The target is small ribosomal subunit protein uS15 from Mesoplasma florum.

Target sequence: MISKTRKAEIIKEFGGSEANTGLAEVQIALLTEDIANMTEHLKEHKKDVPTRRTLLKKVAQRRHLLDFLIKKDVNRYKEIIAKLGLRK

Starting nanobody, numbered sequentially along its chain: QVQLQESGGGLVQAGGSLRLSCAKSGRTFLPYRMGWFRQAPGKEREFVAAIRLGSGRTNYADSVKGRFTILRDKGMNTAYLQMNSLEPEDTAVYYCAARLPAPRSEGEYDFWGQGTQVTVSS

Structure prediction before any mutation:
Amino acid sequence: MISKTRKAEIIKEFGGSEANTGLAEVQIALLTEDIANMTEHLKEHKKDVPTRRTLLKKVAQRRHLLDFLIKKDVNRYKEIIAKLGLRK
Amino acid sequence: QVQLQESGGGLVQAGGSLRLSCAKSGRTFLPYRMGWFRQAPGKEREFVAAIRLGSGRTNYADSVKGRFTILRDKGMNTAYLQMNSLEPEDTAVYYCAARLPAPRSEGEYDFWGQGTQVTVSS
């Protein structure tokens, strides 16, 4: 789970202010932090099926937002994947 | 371009202290983990300390536990390495590294600084 402090940092970094939570880049960044945390957790808890299911759901949610950005503004897409280290 | 820049290195007597700083510059990226490594002349680069930025969870090489502390500021721009009780064997070039949140191999980092020299005299 992302701490309140970390969430605010991510929102500010990608949204320009802590209040700007609706931007696709902010949502993608928050999902990516969650995905990273669950991935690290599953390395130590390989039989945690509920977490694995949630991870897959969040990966799909992030893909949907990334597909939205590709259609809307490919430069925003290219920038967010570079900032997070994601692959096409 | 993303750059990591270390500072705070120098010459110090055994038993002394130094604080290293690592600042990121260039375009925005989301660091997930930041770490410090060091390389003494003729040796392989070795892990020193790391911090996971979201949780604040830290880990340290056995050789520095209890003497070194990795810290971060509230923003995502600066990490520190507080080095106390320095010994001559701590002499090395110290490198800062940052890891992005995408999946990586356990010890893999995406960006590296150029290094700062720390020399501990007897």

All structures and binding effects here come from computation, with nothing measured.

Is Asp110Asn, in the binder's CDR3, bad news for binding?

Prediction: No, it is good news, and this design becomes the incumbent. The change removes a negative charge, but neither residue makes steady contact with the target, so the contacts leave the gain unexplained.

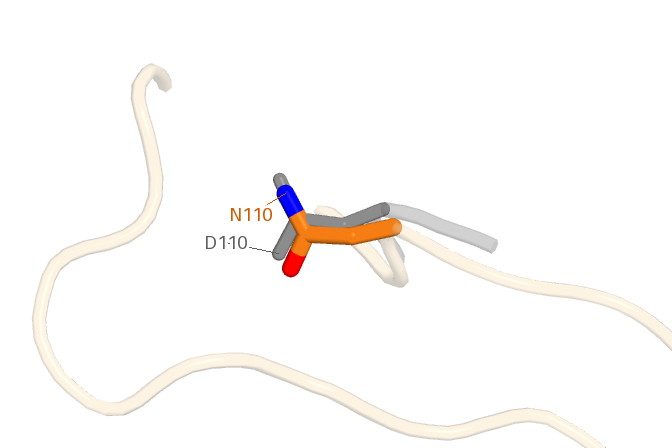
Asp110Asn, with no target residue near enough to draw; close-ups show old side chains in gray, new ones in orange and target residues in blue. The close-ups each come from a single predicted structure, whose polar contacts are dashed; the description keeps to bonds found in a majority of the models.

Should Pro103Ala, also in CDR3, go into the affinity-maturation round?

Prediction: Yes, it seems to boost binding and joins the incumbent. The proline has no steady contact, while alanine grazes the target's Leu84 and Gly85, and the binder's Arg104 now rests against target Arg87. Removing the rigid ring may help the loop settle.

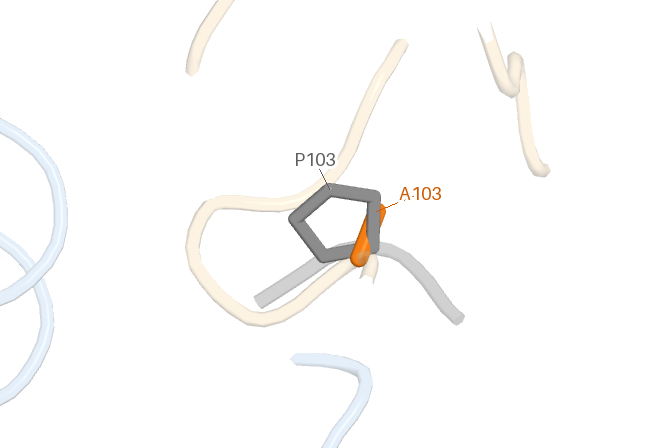
Pro103Ala, with no target residue within drawing distance.

Does Arg52Pro, in CDR2, strengthen or weaken binding?

Prediction: Neither; binding stays about the same, and the incumbent stands. Arginine packs against target Glu40 and forms a salt bridge with it, whereas proline makes no lasting contact. The binder's Arg57 also loses its bridge to target Glu44. New hydrogen bonds from binder Tyr32 and Ser55 to target Asn37 may compensate.

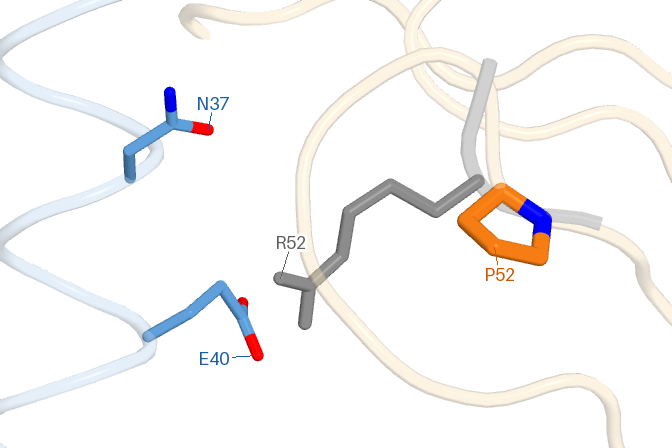
Arg52Pro beside target Asn37 and Glu40.

Does Gly54Trp, in CDR2, make the binder less effective?

Prediction: Yes, far less effective, so it is dropped. Glycine only brushes the target's Ser3, Arg6 and Glu33. Tryptophan lies against target Met1, Ile2 and Asn37, and binder Leu53 gains contact with target Arg6, but binder Phe29 leaves target Lys83. The bulky ring probably shifts the binder out of its preferred fit.

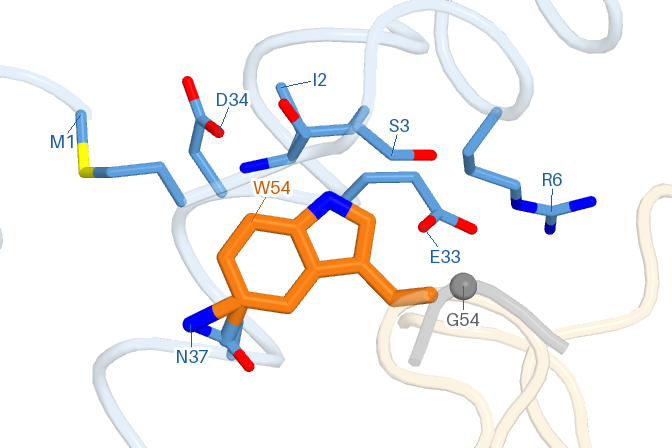
Gly54Trp among target Met1, Ile2, Arg6, Glu33 and Asn37.

Would swapping the incumbent for the Gly54Asp design improve our hit?

Prediction: No, it is a setback, and glycine stays. Aspartate touches target Asn37 but brings a negative charge close to target Glu33. Repulsion may contribute, though uncharged tryptophan also does poorly, suggesting that this position needs glycine's small size or backbone freedom.

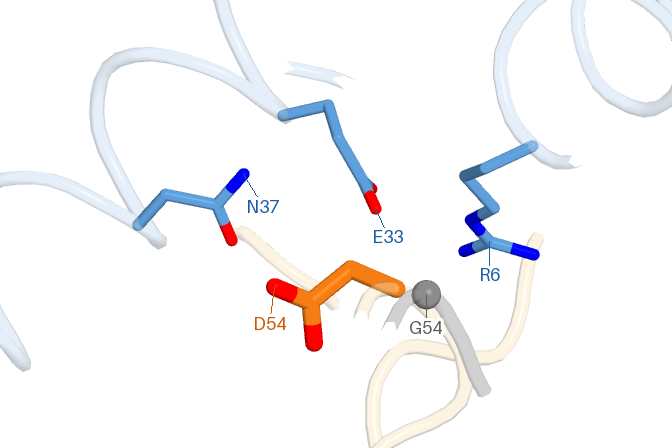
Gly54Asp near target Arg6, Glu33 and Asn37.

Are Phe29Tyr in CDR1 and Pro101Trp in CDR3, taken together, bad news for binding?

Prediction: Yes, very bad news, and neither is kept. In the incumbent, Phe29 leans on target Lys83, and Pro101 nestles against target Thr32 and Leu84. The new design has no reliable modelled placement, so its contacts are unknown and the blame cannot be divided.

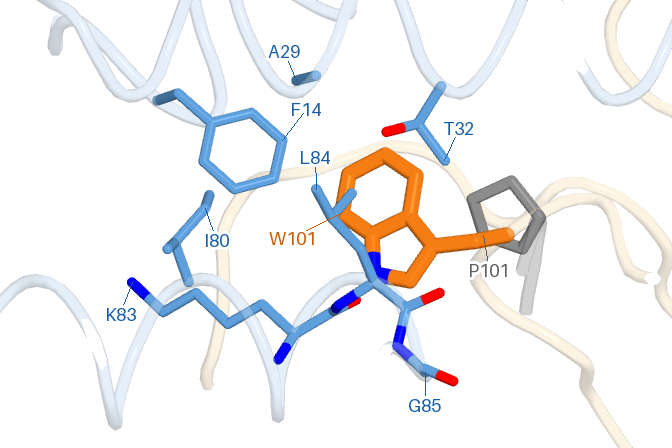
Pro101Trp overlaid on the incumbent's pose, near target Thr32 and Leu84.

Should Pro101Arg go into the affinity-maturation round?

Prediction: No, it seems to undermine binding severely. The design cannot be positioned with confidence, and here a single change is responsible. A compact, nonpolar ring that also stiffens the loop probably suits target Thr32 and Leu84 much better than a long, charged chain.

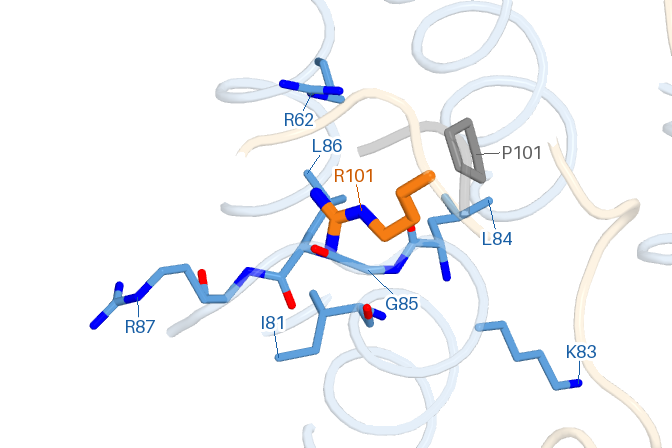
Pro101Arg superimposed on the incumbent's pose, near target Lys83, Leu84 and Arg87.

Does Leu30Gly, in CDR1, strengthen or weaken binding?

Prediction: It weakens binding greatly and is discarded. Leucine packs against the target's Ile10, Glu13, Phe14 and Leu84, while its backbone hydrogen-bonds to that of target Lys83. With glycine, no dependable pose emerges. Removing the side chain presumably leaves this largely hydrophobic patch uncovered.

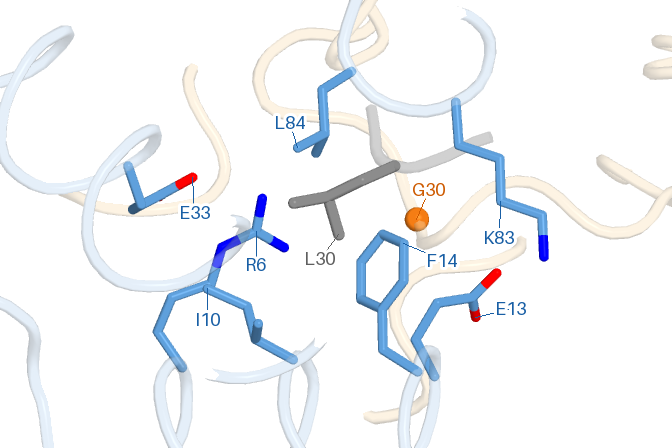
Leu30Gly laid over the incumbent's pose, with target Ile10, Phe14, Lys83 and Leu84.

Do Gly26Tyr in CDR1 and Arg52Lys in CDR2 together make the binder less effective?

Prediction: No, more effective, and both enter the incumbent. Gly26 grazes target Glu13, while tyrosine there has no steady contact. Lys52 keeps the salt bridge to target Glu40 and adds a hydrogen bond to target Asn37, and binder Tyr32 now packs against Glu40 too. The binder's Arg57, Arg104 and Glu106 lose contacts with target Glu44, Arg87 and Lys43, respectively. A better fit around Asn37 and Glu40 is plausible, but neither change is tested alone.

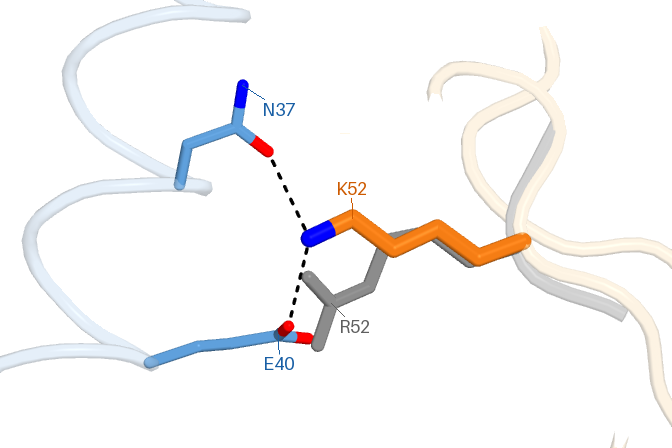
Arg52Lys facing target Asn37 and Glu40.

Would swapping the incumbent for the Leu30Arg design improve our hit?

Prediction: No, it is a large setback. Leucine's packing on target Ile10 and Leu84 and its backbone bond to target Lys83 give way to an uncertain pose. Since both glycine and arginine do badly, the position appears to need nonpolar bulk.

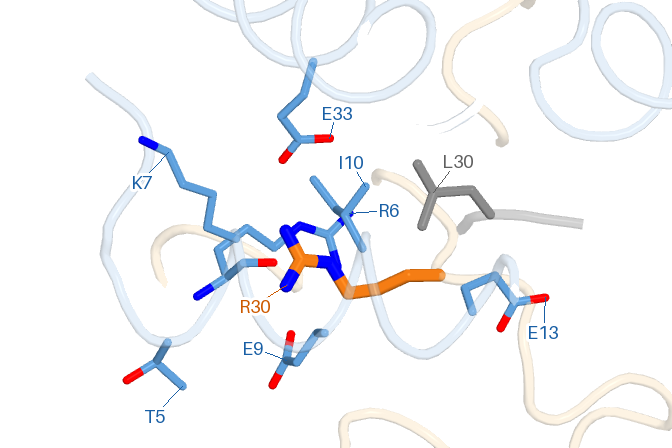
Leu30Arg overlaid on the incumbent's pose, near target Arg6, Ile10 and Glu13.

Is Tyr32Ile, in CDR1, bad news for binding?

Prediction: Yes, very bad news, so tyrosine stays. Its ring lies along the target's Glu33, Ala36 and Glu40, and it hydrogen-bonds to target Asn37. Isoleucine retains only Ala36. Binder Lys52 also loses its bond to Asn37, and binder Ala102 its backbone bond to target Leu84. Gains elsewhere, including a hydrogen bond from binder Asn77 to target Arg6, apparently cannot make up for this.

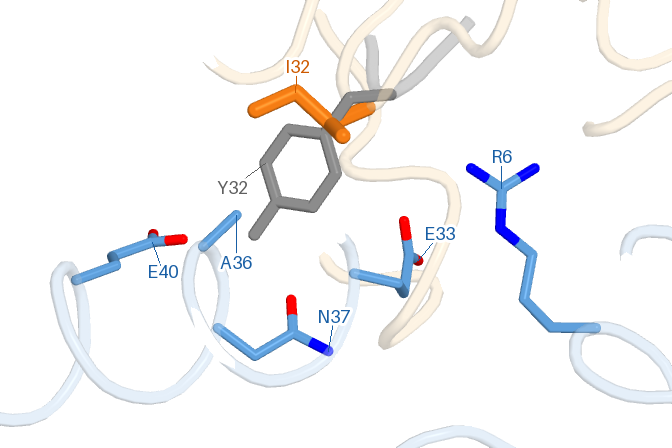
Tyr32Ile against target Glu33, Ala36, Asn37 and Glu40.

Should Phe29Ile and Pro31Arg, both in CDR1, go into the affinity-maturation round?

Prediction: No, together they seem to undermine binding badly. Phe29 normally rests on target Lys83, and the backbone of Pro31 hydrogen-bonds to target Arg6. The altered binder finds no convincing placement. An arginine near Arg6 could be repelled, but either change might be responsible.

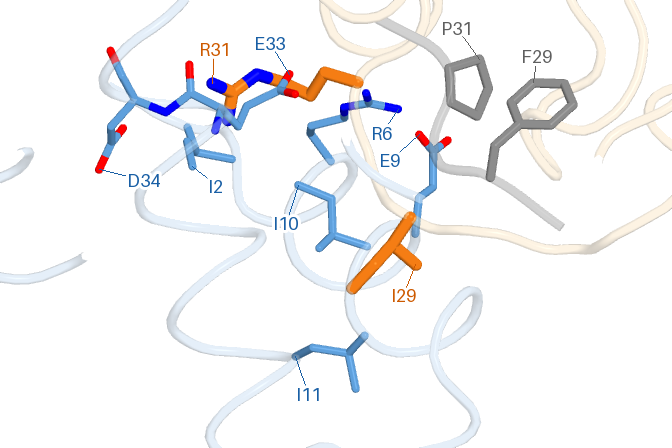
Phe29Ile and Pro31Arg superimposed on the incumbent's pose, near target Arg6, Glu9 and Ile10.

Do Phe29Tyr and Tyr32Leu together strengthen or weaken binding?

Prediction: They weaken it sharply, and both are discarded. The pose is too uncertain to show what becomes of Phe29's contact with target Lys83. Leucine lacks Tyr32's flat ring and hydroxyl, so it may share isoleucine's shortcomings, although the pairing prevents a separate verdict.

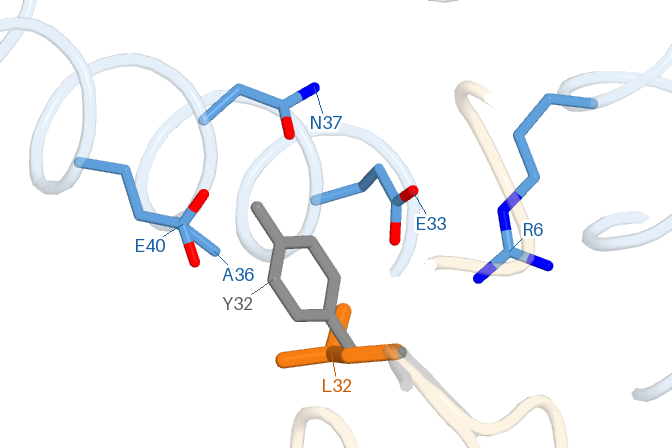
Tyr32Leu laid over the incumbent's pose, beside target Glu33, Ala36, Asn37 and Glu40.

Does Tyr32Met make the binder less effective?

Prediction: Yes, much less effective, and it is not kept. Like isoleucine, methionine holds only target Ala36, and binder Lys52 again loses its bond to target Asn37. The binder's Lys24 and Arg27 also let go of target Glu13. Hydrophobicity alone seems insufficient on this mostly polar stretch of helix.

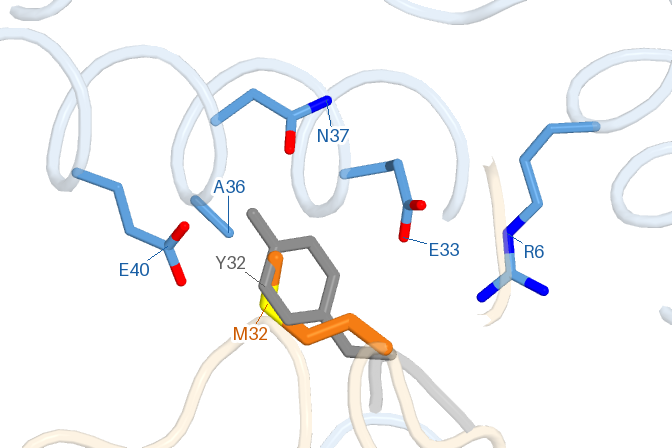
Tyr32Met next to target Glu33, Ala36, Asn37 and Glu40.

Would swapping the incumbent for Arg27Tyr, in CDR1, improve our hit?

Prediction: No, it is a lateral move, and the incumbent remains. Arginine packs against target Glu13, whereas tyrosine only skims Glu13 and Lys83. The binder's neighboring Thr28 picks up contacts with target Glu13, Phe14 and Lys83, perhaps offsetting the loss.

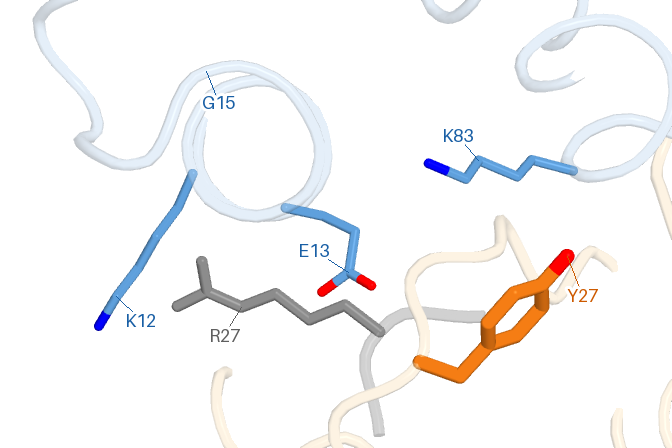
Arg27Tyr near target Lys12, Glu13, Gly15 and Lys83.

Are Leu100Tyr and Pro101Ser, both in CDR3, bad news for binding?

Prediction: Yes, very bad news, and the pair is dropped. Leu100 covers target Leu84 and Gly85, beside Pro101 on target Thr32 and Leu84. Replacing both leaves no trustworthy pose. The result fits a need for proline at 101, but does not isolate either change.

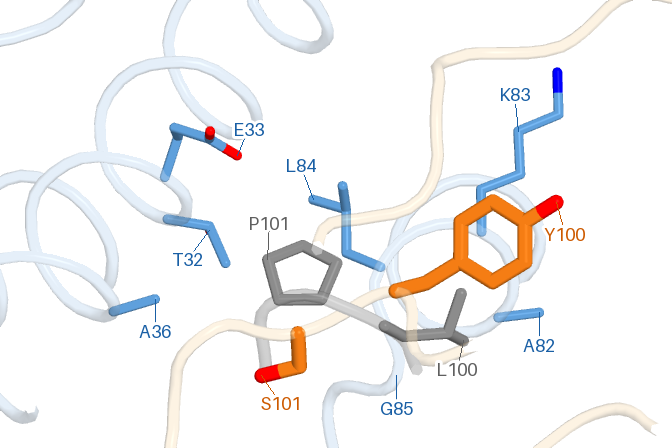
Leu100Tyr and Pro101Ser overlaid on the incumbent's pose, near target Thr32, Leu84 and Gly85.

The best design overall carries Gly26Tyr, Arg52Lys, Pro103Ala and Asp110Asn. It is predicted to bind far better than the starting nanobody, with a confidently modelled interface.

Final sequence: QVQLQESGGGLVQAGGSLRLSCAKSYRTFLPYRMGWFRQAPGKEREFVAAIKLGSGRTNYADSVKGRFTILRDKGMNTAYLQMNSLEPEDTAVYYCAARLPAARSEGEYNFWGQGTQVTVSS

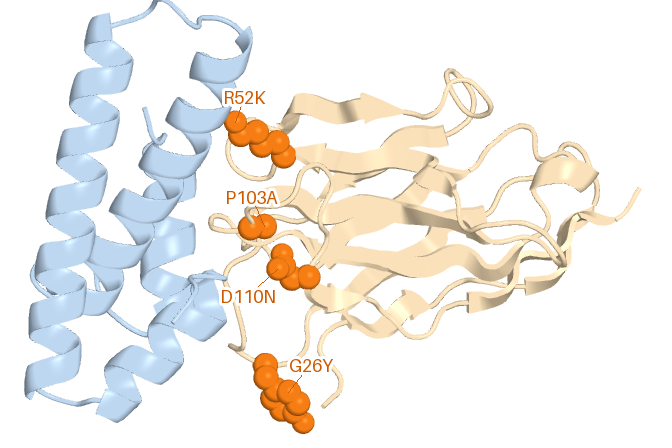
The final complex, with the target in pale blue, the binder in pale orange and side chains differing from the start as orange spheres.

What does this target want from a binder?

The predictions favor nonpolar cover around target Leu84. The binder supplies it through Leu30, which also meets target Ile10, and the compact Pro101, which also meets target Thr32. Binder Phe29 and Leu100 pack nearby, though neither is changed alone. Backbone hydrogen bonds link binder Leu30, Pro31 and Ala102 to target Lys83, Arg6 and Leu84, respectively.

Along target Glu33 to Glu40, the predictions favor tyrosine at binder position 32, offering both a broad ring and a hydrogen bond to Asn37. The binder's Arg33 and Lys52 pair with target Glu40, although the bridge from position 52 appears replaceable. Binder Lys24 and Arg72 likewise pair with target Glu13 and Glu9.

The changes to avoid, by these predictions, are glycine or arginine at binder position 30, aliphatic side chains at 32, arginine at 101, and bulk or negative charge at 54. The computed gains come from keeping that core and adjusting its surroundings, including Ala103 and Asn110, which make little or no direct contact.